# Substitutions in a nanobody against a UspA domain protein

The starting design was a nanobody (VHH) modelled against a mostly helical face of a UspA domain-containing protein from Burkholderiaceae.

Target sequence: MIRMLIPVLDHSGAVEAARYAAFMFLERGVTEVELLEVLEPVGEGRAAAFHSRSSLVRHEKQAMLKALIDARTILEEAGVPYRWKRVFGHRTKAVADYAATTRPDVMVIDASHMGFFRRLAVLASLARRTVTPVTMVH

Starting nanobody: QVQLVESGGGLVQPGGSLRLSCAASGFTIEDHFMTWVRQAPGKGPEWIAVIVGGRTMTRTDSTKGRFTISRDNAKNTLYLQMTSLKPEDTALYYCAKGLARPRGLKYRGPGTQVTVSS

Structure prediction before any mutation:
């Protein structure tokens, strides 16, 4: 059994990671996929000052939901067994903590919308925090 | 309405080449998994090649290096380039929308026969 973790790190999505997972599933290189939606915590308790911030948070949540749905649609069309989960925390730290607890065999990051330096930074940050092998696709 | 129509099959000698075409209508092939499948007499269906976005994969055990999948997005047409054909490549070849797992393909064409014989 080969378990693959696909983090959805931002509203750019995980489409290329989901496509990669479908090819790996066809070759029997993966048996199941877990999509991980990572939401950064939003402060509360300052309601009078933050009505415009509430609108921005709603827009970010909707964009993240669309990104998650797009990845799910690809996995469903390909017939890949999958589940999804939401965690709260800072991007790469939250991913690394989740991987340490759940122990996937591989992690695949959609880097198709990342510049060169962001790809290096994400990879370096994950490599410092987890032993889970990381593949970046674009 | 989704429609797929294959062409380009026929009788060919061993070592020969063919290019199969699959004309698609009712959807944009660029946005979906597209698969070539073959079915030889008395055997189950066998996926040959798959394409989605800019990614392709061909089955490595029987066809690696001899078959190439491609598409022309402007013509909404899928292709399978076949070279160095062998008698065991004789089969009905059809294209399909989707990936052939875990269930059979929902939308497929009627197929084009490829026969490799002296």
């Amino acid at each position: 059994m080969i378990r693959m973790l696909i983090p959805v790190l931002d509203h750019s999505g995980a489409v290329e990671a989901a496509r990669y997972a479908a090819f790996m599933f066809l070759e029997r290189g993966v048996t199941e996929v877990e999509l991980l939606e990572v939401l950064e915590p939003v402060g509360e308790g300052r309601a009078a000052a933050f009505h415009s911030r509430s609108s921005l948070v709603r827009h970010e949540k909707q964009a993240m939901l669309k990104a998650l749905i797009d990845a799910r649609t690809i996995l469903e069309e390909a017939g890949v067994p999958y589940r999804w989960k939401r965690v709260f925390g800072h991007r790469t730290k939250a991913v690394a903590d989740y991987a340490a607890t759940t122990r996937p065999d591989v992690m695949v990051i959609d880097a198709s919308h990342m510049g060169f330096f962001r790809r290096l930074a994400v990879l370096a940050s994950l490599a410092r925090r987890t032993v889970t092998p990381v593949t970046m696709v674009h | 309405q989704v429609q797929l129509v294959e062409s380009g099959g026929g009788l060919v000698q061993p070592g020969g080449s063919l290019r199969l075409s699959c004309a698609a209508s009712g959807f944009t092939i660029e946005d979906h998994f597209m698969t070539w499948v073959r079915q030889a007499p008395g055997k189950g269906p066998e996926w040959i090649a798959v394409i989605v976005g800019g990614r392709t994969m061909t089955r490595t055990d029987s066809t690696k290096g001899r078959f190439t999948i491609s598409r022309d997005n402007a013509k909404n047409t899928l292709y399978l380039q076949m070279t160095s054909l062998k008698p065991e490549d004789t089969a009905l070849y059809y294209c399909a929308k989707g990936l052939a797992r875990p269930r059979g393909l929902k939308y497929r064409g009627p197929g084009t026969q490829v026969t490799v014989s002296s």

Residues are numbered sequentially along each chain, not by an antibody scheme. In the binder's CDR1 loop, F33 lay against target A22, F23, I74 and A78. Target F23 was also surrounded by CDR2 residues V50, V52, R55 and M57, and R55 formed a salt bridge with target E16. Framework W47 and CDR3 residues L99 and R101 met target L26, with R101 close to the like charge of target R28.

All structures and effects were computed, with each outcome decided by how a predicted interface scored and not by an experiment. Each variant was made from the baseline, meaning the best design so far, and compared with it.

1. R55->W replaced the binder arginine that paired with target E16, rested on F23 and hydrogen-bonded to the backbone of H138. The modelled interaction became far weaker, and no reliable pose emerged. Tryptophan offers a broad surface but no charge, so losing the salt bridge was a plausible cause.

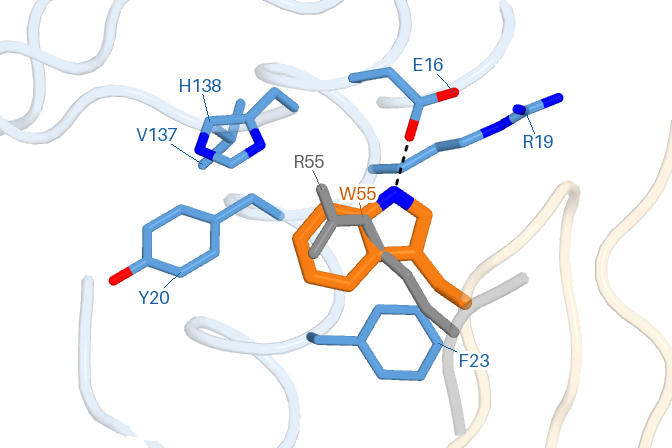
R55->W is shown near target E16, F23 and H138, with the old side chain gray, the new one orange and target residues blue. Only one of the repeated predictions is pictured each time, with dashes for its possible hydrogen bonds; the text counts only contacts that most of the models share.

2. R55->I put a short, branched hydrocarbon in place of the same link to target E16, F23 and H138. This variant scored far below the baseline and could not be placed with confidence. Isoleucine probably lacked both the reach and the polar groups that this arrangement used.

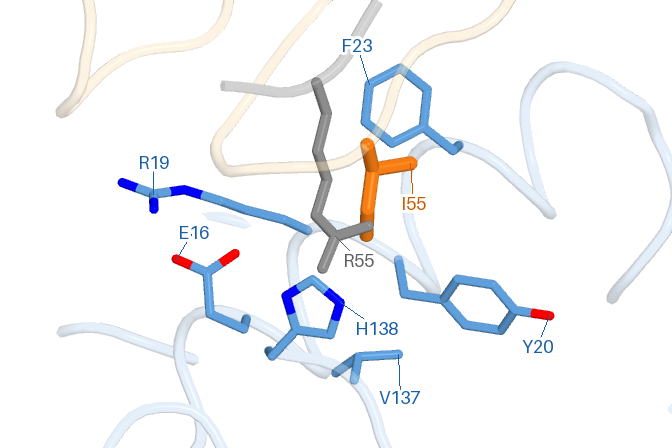
R55->I is shown with target E16, R19, F23 and H138.

3. G53->Y added an aromatic ring in CDR2, where glycine had only grazed target R19. The substitution was predicted to be severely damaging, and the pose was uncertain. There may have been no room for a ring, or the loop may have needed backbone angles that glycine adopts most easily.

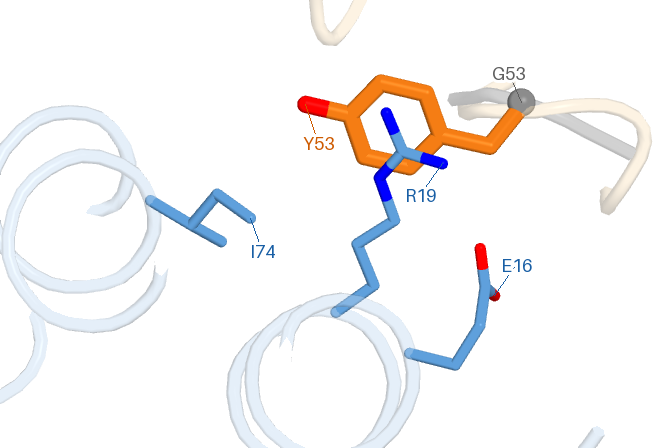
G53->Y is laid onto the earlier design's pose, beside target E16, R19 and I74.

4. R55->Q exchanged the charged partner of target E16 for a neutral amide. The predicted interaction weakened greatly, leaving no dependable pose. Glutamine can donate hydrogen bonds, so polarity alone was apparently no replacement for arginine's length and charge.

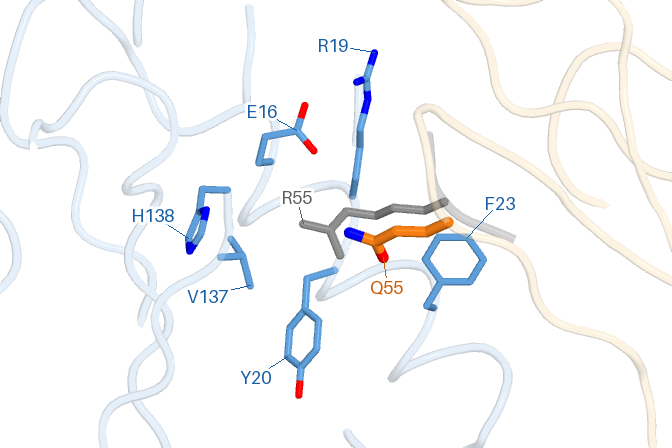
R55->Q appears among target E16, Y20, F23 and H138.

5. M57->W enlarged the CDR2 residue that lay against target F23 and E27. The result fell far below the baseline. No trustworthy pose was available to explain it, although a rigid double ring might fit poorly where a flexible methionine had lain.

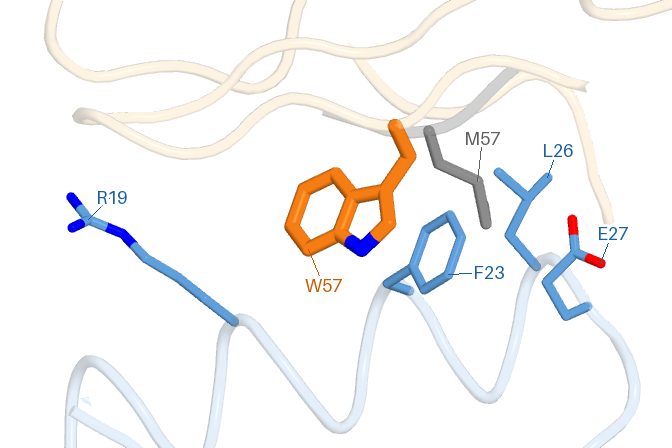
M57->W is shown with target R19, F23, L26 and E27.

6. P102->L replaced a CDR3 proline that touched target G79. The modelled interaction grew stronger, and this variant became the baseline. The leucine made no consistent contact with the target, so contacts did not explain the gain. Releasing proline's constraint on the backbone may have let the loop settle more favorably.

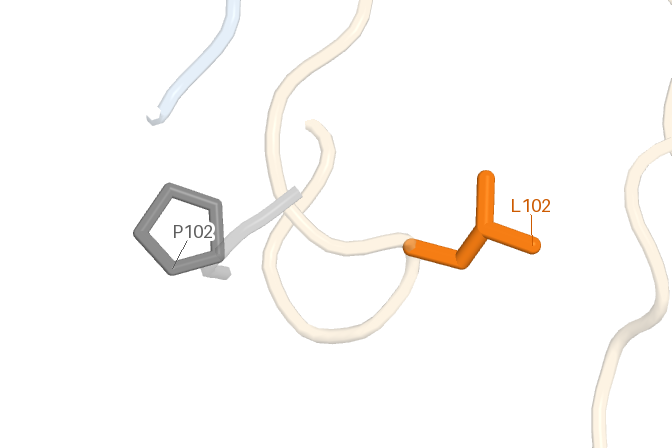
P102->L is shown with the old binder laid onto the new pose and no target residue near enough to draw.

7. R55->M kept a long, flexible side chain but removed the group that bonded to target E16 and H138. It scored below the baseline and was dropped. Methionine lay against target E16, R19, Y20, F23 and V137, while binder R101 gained a contact with target F25. This packing seemingly made up only part of the lost polar bonding.

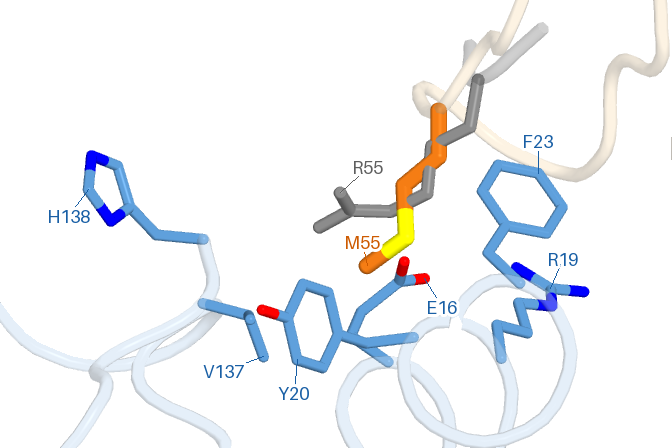
R55->M is shown among target E16, R19, Y20, F23 and V137.

8. F33->L placed a smaller hydrophobic residue where the CDR1 ring had met target A22, F23, I74 and A78. The modelled interaction became far stronger, and the substitution joined P102->L in the baseline. L33 sat against target E77 and A78 and made a backbone hydrogen bond to E77. Binder E30 gained a backbone hydrogen bond to target R19, binder H32 met target E77, and binder V50 switched from target F23 to L26. Meanwhile, binder R55 lost its salt bridge with target E16. Such widespread changes suggested that removing the ring had let the nanobody reseat itself.

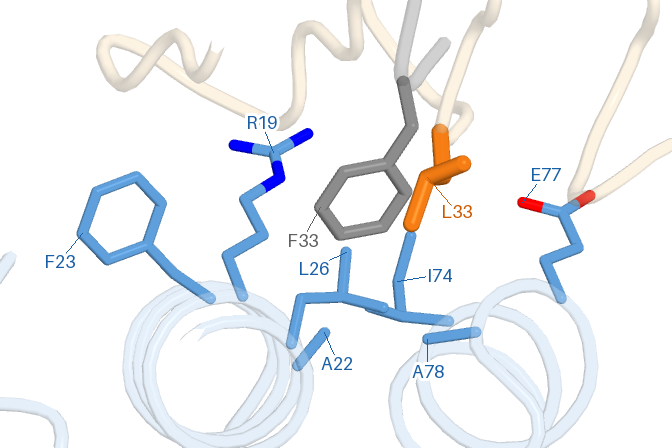
F33->L is shown with target A22, F23, I74, E77 and A78.

9. M57->W was tried on the new baseline, in which the methionine touched target L26 as well as F23 and E27. It was again predicted to be highly damaging, with no well-defined pose. The same result in two backgrounds suggested that this site could not accommodate so bulky a ring.

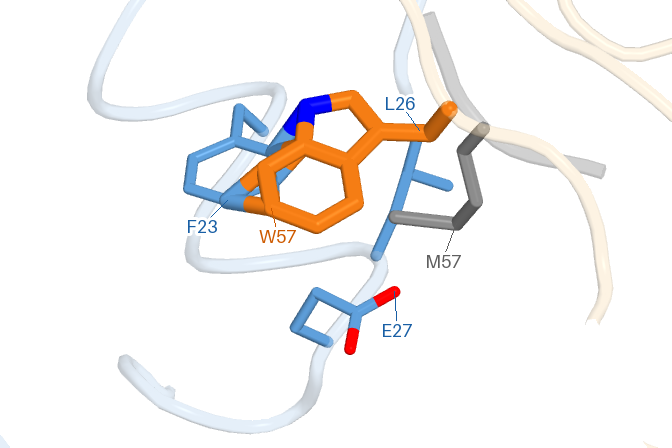
M57->W appears beside target F23, L26 and E27.

10. L99->F altered a CDR3 residue that rested on target A78 and shared a backbone-to-backbone hydrogen bond with E77. The predicted interaction was weaker, so leucine stayed. Phenylalanine preserved the hydrogen bond but contacted target L26 instead of A78. The larger side chain probably fitted less well beside the small alanine.

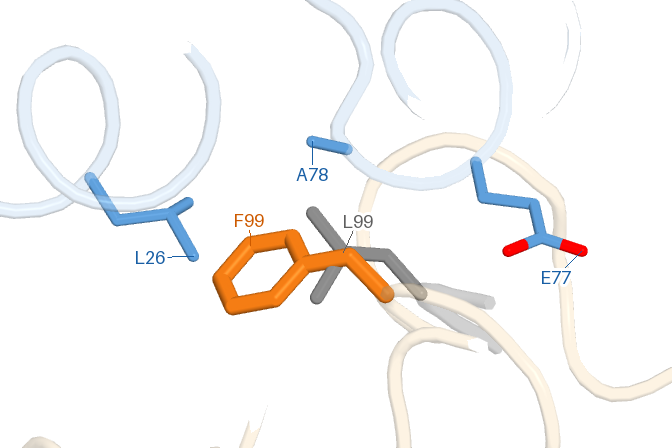
L99->F is shown with target L26, E77 and A78.

11. L33->R introduced a positive charge where the binder leucine lay against target E77 and A78. The variant scored far below the baseline, and its placement was unreliable. Although a nearby glutamate might seem to invite arginine, the cost of partly burying a long, charged side chain likely outweighed any attraction.

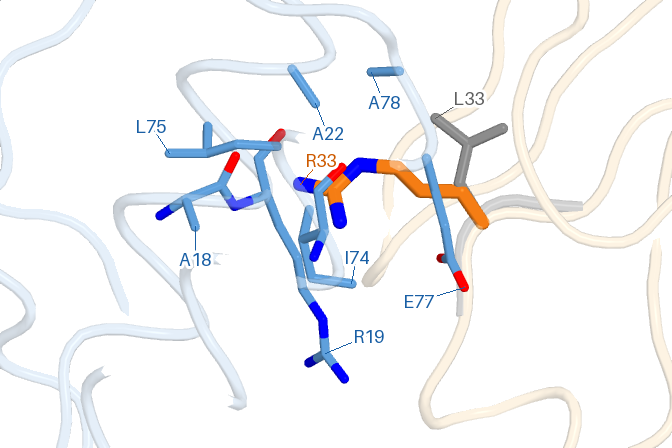
L33->R is laid onto the earlier design's pose, near target A22, I74, E77 and A78.

12. T56->K lengthened and charged a CDR2 residue that only brushed target F23. The substitution was predicted to be tolerated, with essentially no change, and the baseline kept threonine. Lysine's contact with F23 was equally marginal, which suggested that this side chain contributed little to the interface.

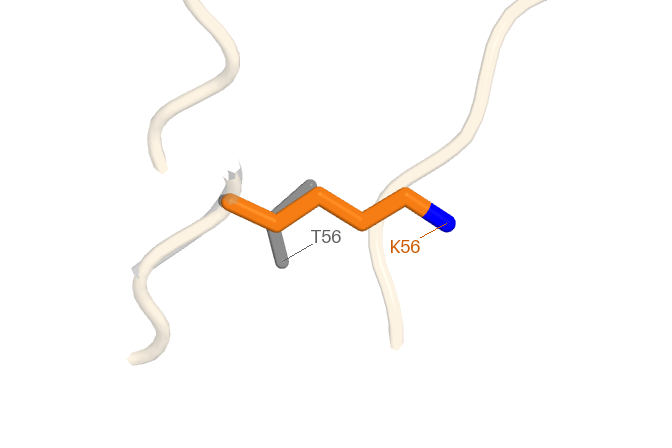
T56->K is shown with no target residue close enough to include.

13. G53->W put the largest side chain at a binder position that had made only glancing contact with target R19. The modelled interaction weakened sharply, and no convincing pose was found. As with tyrosine, crowding or a distorted CDR2 turn was a likely cause.

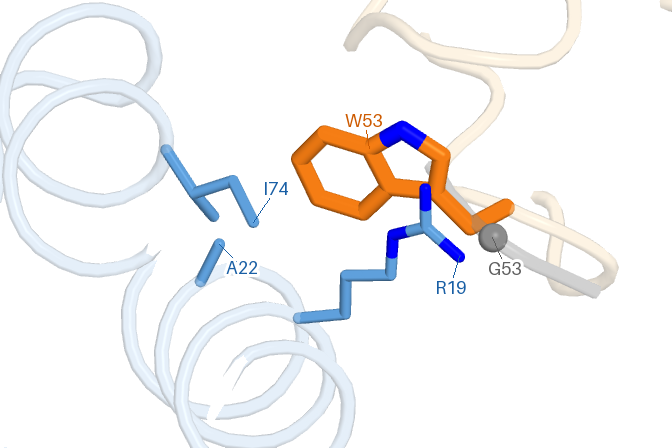
G53->W is shown near target R19, A22 and I74.

14. G53->S made a much smaller addition to the same glycine beside target R19. It scored below the baseline. Serine only skimmed target V15, E16, R19 and I74, and binder V52 gained contact with I74. However, binder E30 lost its hydrogen bond to target R19, and binder R55 left target Y20 for the like-charged R19. Even a small side chain appeared to disturb the loop's seating, though less severely than the rings had.

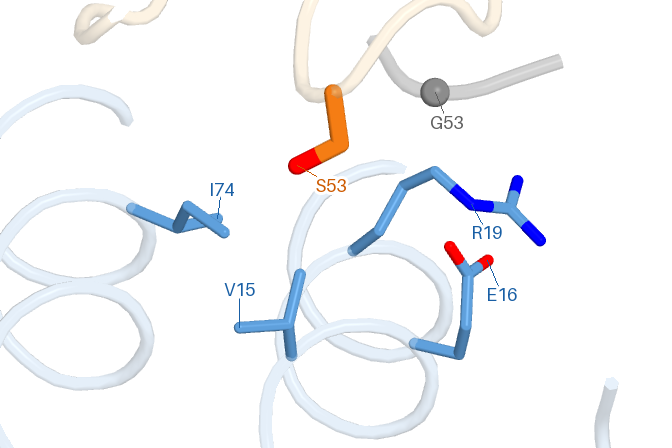
G53->S appears with target V15, E16, R19 and I74.

15. R55->Y replaced a binder arginine that by now rested on target Y20 and F23 without a salt bridge. The substitution was predicted to be advantageous and was carried into the baseline. Tyrosine lay against target R19, Y20 and F23, and binder V52 gained contact with target A22. With the charge no longer paired, a neutral ring probably suited these aromatic and positive neighbors better. The earlier substitutions here had all removed an intact salt bridge, so they could not show how those side chains compared with tyrosine in the same setting.

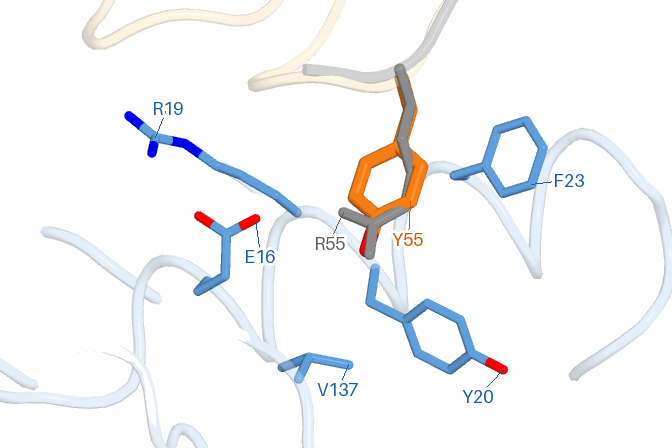
R55->Y is shown among target E16, R19, Y20, F23 and V137.

16. V52->Q put a longer, polar side chain where the binder valine sat against target R19 and A22. The predicted interaction was much weaker, and the pose was left in doubt. An amide may have been too long for this spot, or buried without hydrogen-bond partners.

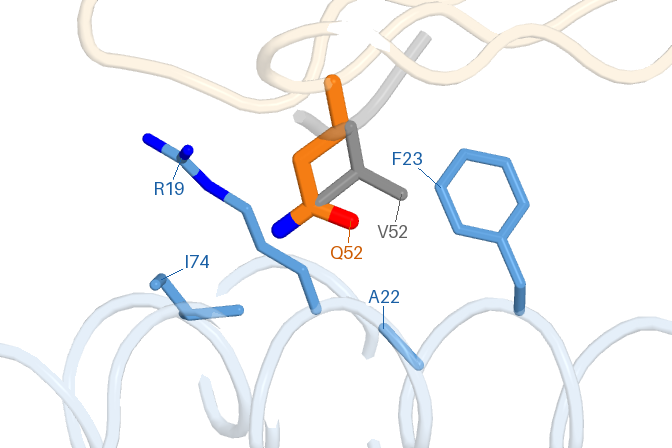
V52->Q is shown with target R19, A22, F23 and I74.

17. G98->R added a long, positive side chain to a CDR3 glycine that scarcely reached target E77. This variant scored far below the baseline. Arginine lay against E77 but formed no salt bridge. That contact did not account for so large a loss, which may have come from strain in the loop.

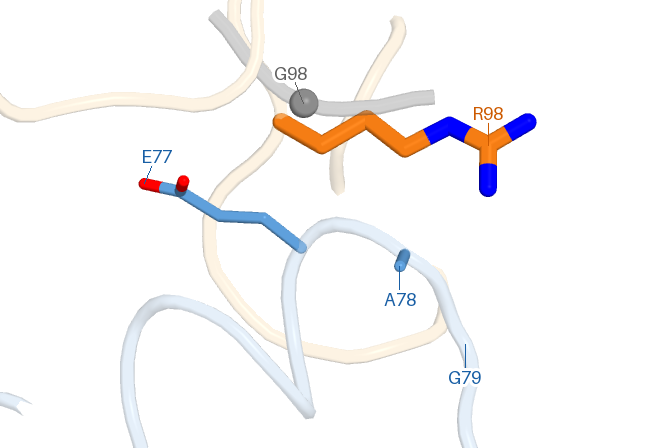
G98->R appears beside target E77, A78 and G79.

18. L33->K replaced the binder leucine against target E77 and A78 with a flexible, positively charged residue. The substitution was predicted to be very damaging, and no pose could be assigned with confidence. Together with the arginine and phenylalanine results, this suggested a preference for a moderately sized, uncharged side chain.

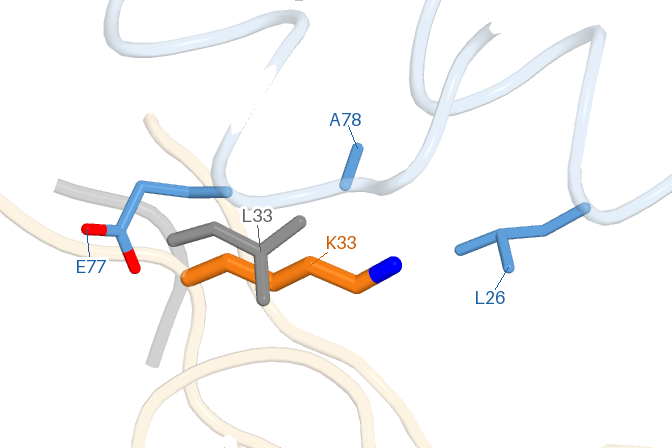
L33->K is shown with target L26, E77 and A78.

The best design was variant 15, which carried F33->L/R55->Y/P102->L. It scored far above the starting design, and its interface was predicted with confidence.

Final nanobody: QVQLVESGGGLVQPGGSLRLSCAASGFTIEDHLMTWVRQAPGKGPEWIAVIVGGYTMTRTDSTKGRFTISRDNAKNTLYLQMTSLKPEDTALYYCAKGLARLRGLKYRGPGTQVTVSS

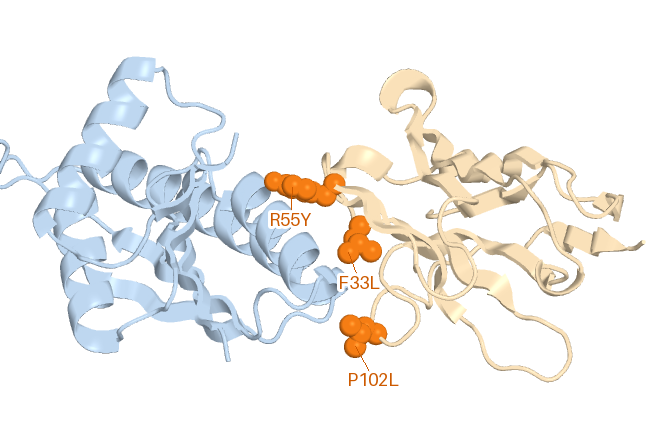
The final complex is shown with the target pale blue, the binder pale orange and the side chains of F33->L/R55->Y/P102->L as orange spheres.

The predictions favored a binder that engaged two helical stretches of this target. At target E77 and A78, they favored leucine at binder position 33, whose introduction gave the largest gain, and leucine over phenylalanine at 99. Target E77 was held by hydrogen bonds from binder H32, L33 and L99, the latter two involving backbone atoms. Placing positive side chains near it, at binder position 33 or 98, was predicted to be very damaging.

Along the target helix from R19 to E27, the predictions favored mainly hydrophobic packing from CDR2. Compact valines at binder positions 50 and 52 covered target L26, R19 and A22, and a flexible methionine at 57 spanned target F23, L26 and E27. Binder E30 added a backbone hydrogen bond to target R19. At binder position 55, arginine was preferred while it paired with target E16, but tyrosine scored above it once that pairing had gone.

Elsewhere in the binder, the models favored glycine at 53 and 98 and leucine over proline at 102, and they tolerated lysine at 56. The substitutions to avoid, by these predictions, were those that added a side chain at 53, a large ring at 57 or a longer polar group at 52.